# Side-chain substitutions in a minibinder against melanoma-derived growth regulatory protein

The SH3 domain of human melanoma-derived growth regulatory protein presents a chemically mixed site, with hydrophobic side chains lying among charged residues, loops and an exposed strand edge. A binder has to cover the nonpolar surface while replacing the hydrogen bonds that nearby polar groups make with water. The 91-residue minibinder described here meets the site with two helices and two strands. All structures and binding outcomes below come from computational prediction rather than measurement.

Target sequence: HPISMAVALQDYMAPDCRFLTIHRGQVVYVFSKLKGRGRLFWGGSVQGDYYGDLAARLGYFPSSIVREDQT

Starting binder sequence: SVRRVIRQNFRNIRRFLRRMLRQDIRNLRRVAREKGMSRAEFRRLLRRIRQHFRRMLRLAGAMEAELLAAAPNLKVSFDGNGIPVYEWLPQ

In silico complex, binder last:
């Protein structure tokens, strides 16, 4: 099952626990995409920092805030 | 079927989370050597990494359950990278 890579273009603050807080410049791994009802959300994960409050996380985020690698 | 795609998608997500856990632990070991980290500090950080992994597994289970419940109202296709794309069927 493929995983694609994207880079965050801007900060995104998760509104609840199902979403992924993302910081500009972070590598985001993309596993699934949900669209419809006027929205495009991607499910993914970011690499965590072992010293900070952030570790590997999983959640949804809007597709507009990342640039996905082309294949 | 859509449900089968969802189940396979989340099996692969969990596999990826396990790979990330292993990478996080390797990174912790490397830094512990470089900084001469105490055994107590190493164990505390390892516990945090493992606790976070367990939280991620719970979240993955919740997301999978939500998508499975929605499955009768979804269709699925695959993009150019092979990523499943779920789309709401018209109401």
């Amino acid at each position: 099952h493929p995983i694609s890579m994207a880079v965050a273009l801007q900060d995104y603050m998760a509104p609840d626990c199902r979403f992924l807080t993302i910081h500009r410049g972070q590598v985001v791994y993309v596993f699934s995409k949900l669209k419809g009802r006027g929205r495009l959300f991607w499910g993914g994960s970011v690499q965590g920092d072992y010293y900070g409050d952030l570790a590997a996380r999983l959640g949804y985020f809007p597709s507009s805030i990342v640039r996905e690698d082309q294949t | 079927s859509v449900r089968r795609v969802i189940r396979q998608n989340f099996r692969n997500i969990r596999r990826f989370l396990r790979r990330m856990l292993r990478q996080d632990i390797r990174n912790l070991r490397r830094v512990a050597r470089e900084k001469g980290m105490s055994r107590a500090e190493f164990r505390r950080l390892l516990r945090r990494i493992r606790q976070h992994f367990r939280r991620m597994l719970r979240l993955a289970g919740a997301m999978e359950a939500e998508l499975l419940a929605a499955a009768p109202n979804l269709k699925v296709s695959f993009d150019g990278n092979g990523i499943p794309v779920y789309e709401w069927l018209p109401q």

Each mutant is built on and compared with the working design, the best binder up to that point. Substitutions always refer to the binder.

## 1. p.Leu59Met

The substitution p.Leu59Met is predicted to make the binder slightly tighter than the starting design. On binder helix 2, Leu59 rests against target Leu58, whereas methionine grazes target Cys17, Arg18 and Leu58. Binder Leu17 also reaches target Leu58, but binder Glu66 loses its salt bridge to target Arg18. This trade does not clearly explain the small gain. Met59 is carried forward.

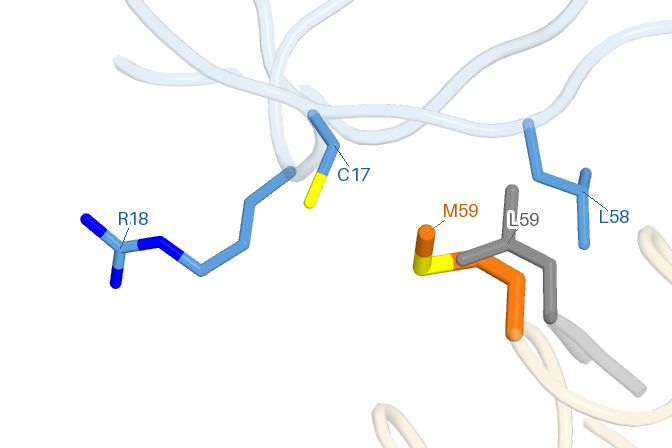
The p.Leu59Met site, with the old side chain in gray, the new one in orange, and target Cys17, Arg18 and Leu58 in blue. In every panel, a dashed line is a polar contact in that particular model; the description keeps to bonds found in a majority of the models.

## 2. p.Met20Gln

With p.Met20Gln, the predicted affinity falls. Met20 on binder helix 1 lies against target Ala56, while the polar glutamine only brushes target Gln47. Binder Ile13 and Leu17 leave target Leu58, and binder Phe16 leaves target Phe31, suggesting that the helix seats less well in this background. The substitution is set aside.

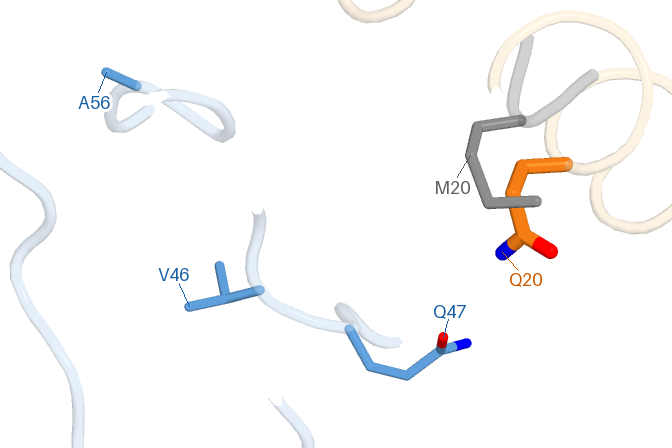
The p.Met20Gln site with target Val46, Gln47 and Ala56.

## 3. p.Asn81Ala/p.Ile83Val

The p.Asn81Ala/p.Ile83Val mutant's computed affinity is roughly maintained. Binder loop residue 81 exchanges contact with target Ser4 and a hydrogen bond to the target Asp69 backbone for contact with target Gln70. On binder strand 2, valine keeps target Ile3, Ser32 and Lys33 covered and trades Pro2 and Ser4 for Phe31. The smaller pair seems tolerated, but is not adopted.

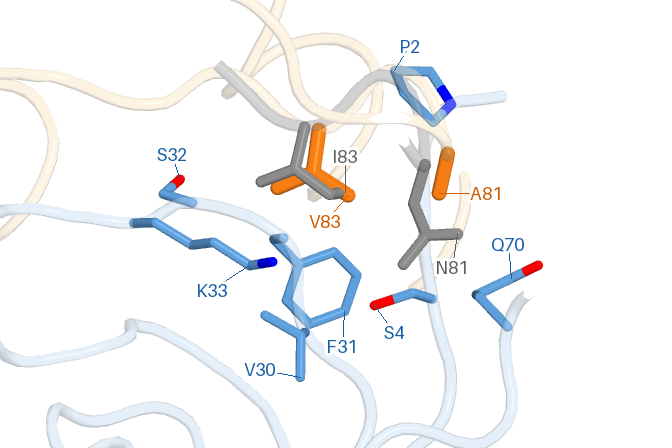
The p.Asn81Ala/p.Ile83Val sites with target Pro2, Ser4, Phe31, Lys33 and Gln70.

## 4. p.Phe10Ile/p.Asn81Glu/p.Pro84Glu

Should the binder carry p.Phe10Ile/p.Asn81Glu/p.Pro84Glu, its affinity is expected to fall sharply. Binder Glu81 loses the asparagine's contacts and brings a negative charge close to target Glu68. Binder Glu84 keeps the backbone pairing with target Lys33 and bonds to target His1, while binder residue 10 has no stable contact in either form. Repulsion is a plausible cause, though no substitution is isolated. The working design stands.

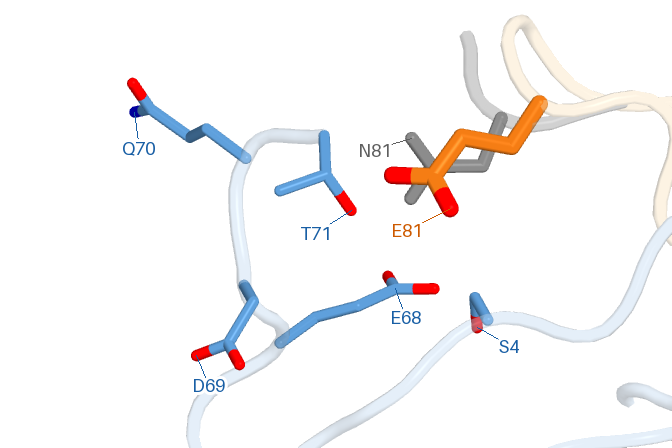
The p.Asn81Glu site with target Ser4, Glu68 and Asp69.

## 5. p.Leu45Ile/p.Asp79Met

After p.Leu45Ile/p.Asp79Met, the binder is predicted to bind much more loosely. Ile45 on binder helix 2 sits more fully against target Tyr50 and Tyr51 than leucine does. On binder strand 1, methionine replaces the Asp79 salt bridge to target Lys33 with simple packing, and binder His52 and Met56 lose interactions with target Ala56. The missing charge pair may matter, but the two effects cannot be separated. Neither substitution is kept.

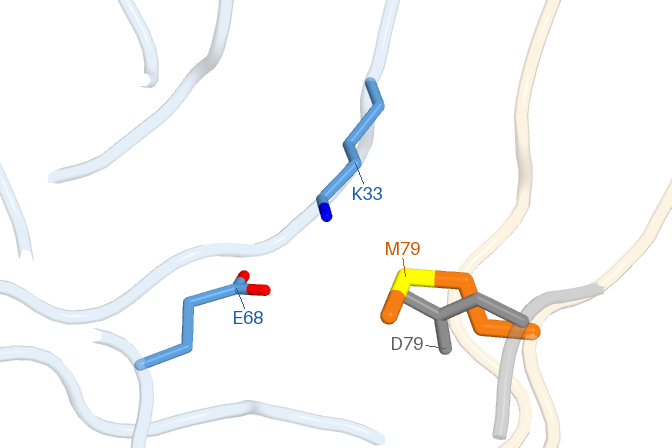
The p.Asp79Met site with target Lys33 and Glu68.

## 6. p.Val31Gln/p.Lys35Tyr/p.Met56Arg

The combination p.Val31Gln/p.Lys35Tyr/p.Met56Arg is predicted to give a looser binder than the working design. On binder helix 1, Gln31 replaces packing against target Tyr50 with hydrogen bonds to Tyr50 and Tyr51, and residue 35 loses its faint contact with target Tyr51. Binder Arg56 bonds to the target Val46 backbone but gives up methionine's contact with target Arg57. Helix 1 also loses packing against target Phe31 and Leu58, which the new polar contacts may not repay. The mutant is dropped.

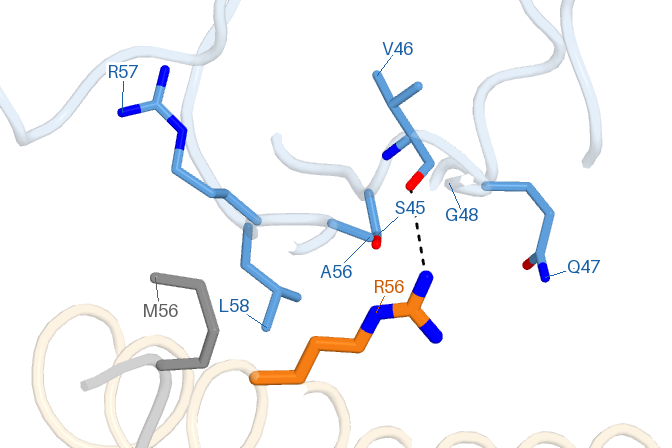
The p.Met56Arg site with target Val46, Ala56, Arg57 and Leu58.

## 7. p.Met59Glu

With p.Met59Glu, the modelled affinity stays about where it is. In place of methionine's glancing contacts, glutamate lies along target Arg57 and Leu58, forming a salt bridge with the former and a hydrogen bond to the latter's backbone. Losses elsewhere may cancel the benefit: binder Ile13 and Phe16 shed hydrophobic contacts, and binder His52 no longer bonds to target Ala56. The working design is unchanged.

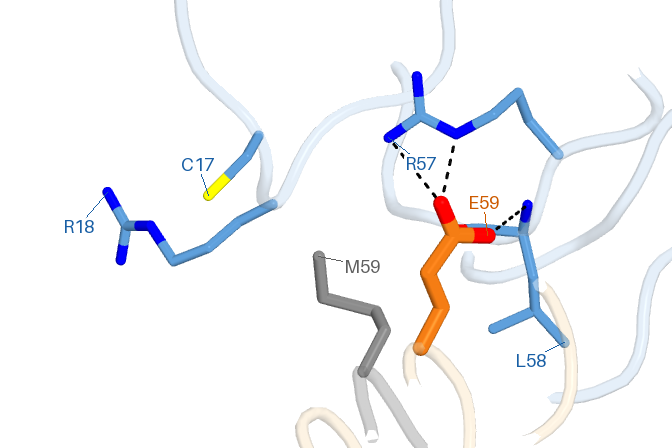
The p.Met59Glu site with target Cys17, Arg18, Arg57 and Leu58.

## 8. p.His52Asp/p.Met59Glu

The p.His52Asp/p.Met59Glu mutant's predicted affinity increases. On binder helix 2, Asp52 keeps histidine's hydrogen bond to the target Ala56 backbone and touches target Tyr50 instead of Leu54 and Arg57. Binder Glu59 again engages target Arg57 and Leu58.

Comparison with mutant 7 points to Asp52 as the helpful difference, at least alongside Glu59. The short acidic side chain may let the Ala56 bond and the salt bridge coexist. Both substitutions enter the working design.

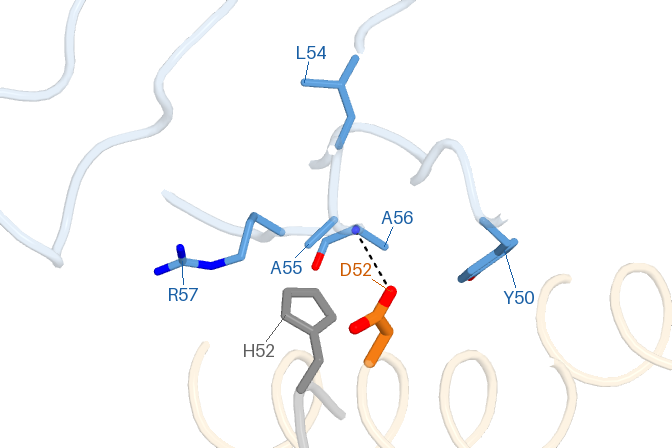
The p.His52Asp site with target Tyr50, Leu54, Ala56 and Arg57.

## 9. p.Asp52Asn/p.Tyr86Phe

Should the binder carry p.Asp52Asn/p.Tyr86Phe, its affinity is expected to fall. Neutral asparagine moves the hydrogen bond of binder residue 52 from the target Ala56 backbone to that of Leu54. On binder strand 2, Phe86 preserves the backbone pairing with target Lys33 and Lys35 and adds contact with Ser32. Position 52 seems the likelier cause, although it is not isolated. Neither substitution is retained.

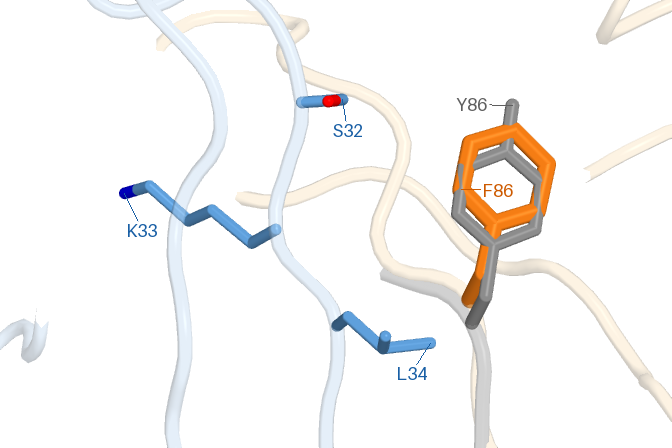
The p.Tyr86Phe site with target Ser32, Lys33 and Leu34.

## 10. p.Arg48Ile/p.Tyr86Gln

After p.Arg48Ile/p.Tyr86Gln, the binder is predicted to bind far more loosely. In the working design, Arg48 on binder helix 2 bonds to the backbone of target Tyr50, Gly52 and Leu54, and binder Tyr86 pairs with the target strand. Isoleucine's side chain cannot donate hydrogen bonds, but the mutant cannot be placed reliably on the target, so any explanation is tentative. The working design stands.

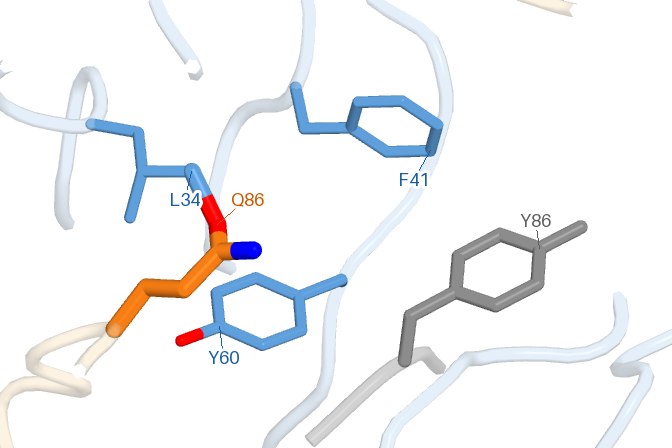
The p.Tyr86Gln site with target Leu34, Phe41 and Tyr60, with the previous binder overlaid on the new pose.

## 11. p.Ile13Val/p.Met20Gln/p.Glu41Arg

The combination p.Ile13Val/p.Met20Gln/p.Glu41Arg is predicted to make the binder tighter than the working design. Binder Val13 stays against target Phe31, which binder Phe10 and Met63 now also reach. Binder Gln20 touches target Gln47 more lightly than methionine does, and residue 41 on helix 2 has no lasting target contact before or after.

The smaller valine may let its neighbours close around target Phe31, though no single substitution can be credited. Gln20, unfavorable in mutant 2, is accommodated in this context. All three are carried forward.

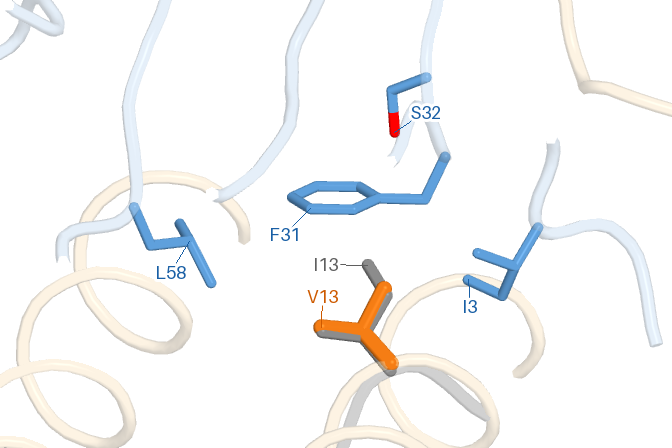
The p.Ile13Val site with target Ile3, Phe31, Ser32 and Leu58.

## 12. p.Arg48Lys/p.Val85Trp

With p.Arg48Lys/p.Val85Trp, the computed affinity stays roughly level. Binder Lys48 keeps arginine's bond to the target Leu54 backbone but loses those to Asp49 and Gly52. On binder strand 2, Trp85 extends valine's coverage of target Lys33 and Lys35 to Leu34, Leu40 and Trp42, while binder Asn81 loses contacts. Added packing may balance lost hydrogen bonds. The pair is not adopted.

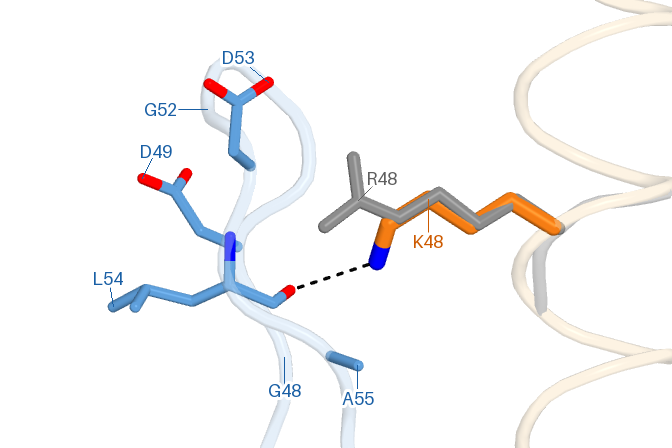
The p.Arg48Lys site with target Asp49, Gly52 and Leu54.

## 13. p.Leu45Tyr/p.Tyr86Glu

The p.Leu45Tyr/p.Tyr86Glu mutant's predicted affinity is essentially maintained. Binder Tyr45 lies against target Tyr50 and Tyr51, where leucine only skims Tyr50. Binder Glu86 retains the strand pairing and adds hydrogen bonds to target Ser32 and the Lys33 backbone. Binder Asn9, Arg48 and Glu66 lose hydrogen bonds, possibly offsetting these gains. The working design is unchanged.

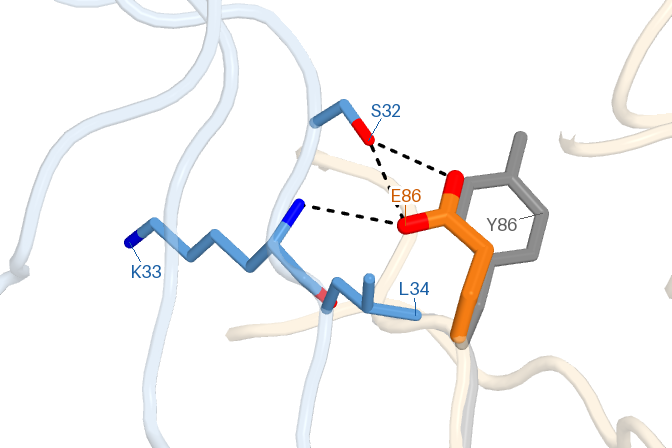
The p.Tyr86Glu site with target Ser32, Lys33 and Leu34.

## 14. p.Met56Thr

Should the binder carry p.Met56Thr, its affinity is expected to hold about steady. The shorter threonine on binder helix 2 still meets target Ala56 and Arg57 but no longer reaches Leu58. Methionine's full length therefore appears dispensable. With no clear gain, Met56 stays.

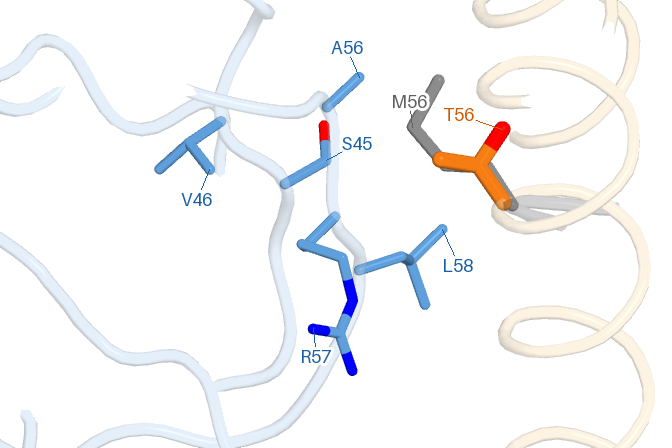
The p.Met56Thr site with target Ala56, Arg57 and Leu58.

## 15. p.Asp52Tyr/p.Glu59Leu

After p.Asp52Tyr/p.Glu59Leu, the binder is predicted to bind more loosely. Binder Tyr52 trades the bond to the target Ala56 backbone for one to Gly48, and leans on target Asp53 and Arg57. Binder Leu59 touches target Ala56 and Leu58 but cannot reproduce glutamate's salt bridge or hydrogen bond. Removing both acids near target Arg57 plausibly explains the loss. The mutant is set aside.

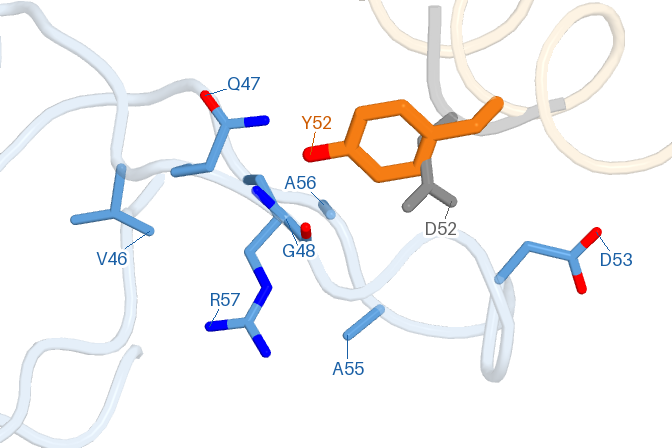
The p.Asp52Tyr site with target Gly48, Asp53, Ala56 and Arg57.

## The resulting design and the target's preferences

The best design is mutant 11, which carries p.Ile13Val/p.Met20Gln/p.Glu41Arg/p.His52Asp/p.Leu59Glu relative to the start. It is predicted to bind far better than the starting design, and its interface is modelled with confidence.

Final binder sequence: SVRRVIRQNFRNVRRFLRRQLRQDIRNLRRVAREKGMSRARFRRLLRRIRQDFRRMLREAGAMEAELLAAAPNLKVSFDGNGIPVYEWLPQ

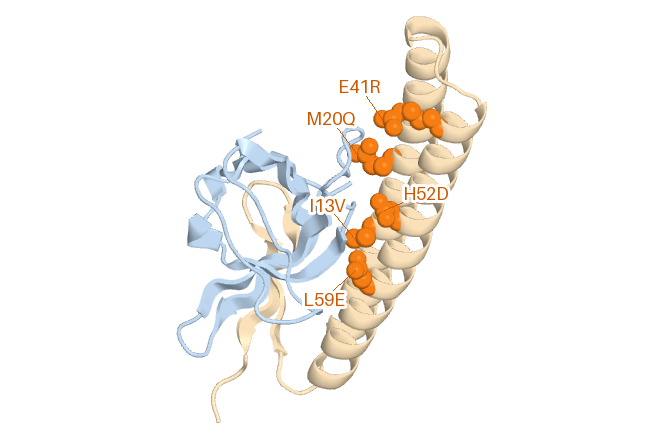
The whole final complex, with the target in pale blue, the binder in pale orange, and side chains that differ from the start as orange spheres.

The predictions favor hydrophobic cover over target Phe31 and Leu58, supplied by binder Phe10, Val13, Leu17, Met56 and Met63. Beside it they favor specific polar partners: a hydrogen-bond donor at binder position 48 for the target loop backbone, Asp52 for the target Ala56 backbone, and, together with Asp52, Glu59 for target Arg57.

Binder residues 84, 86 and 88 pair with target Lys33 and Lys35 through the backbone, and binder Asp79 adds a salt bridge to Lys33. Some side-chain variation along strand 2 is tolerated, as is threonine at binder position 56.

The predictions disfavor mutants that put an acid at binder position 81, arginine at 56, a nonpolar residue at 48 or 79, or asparagine or tyrosine in place of Asp52, although each of these cautions rests on combined substitutions. They also give no reward for new polar contacts gained at the cost of packing around target Phe31 and Leu58 together.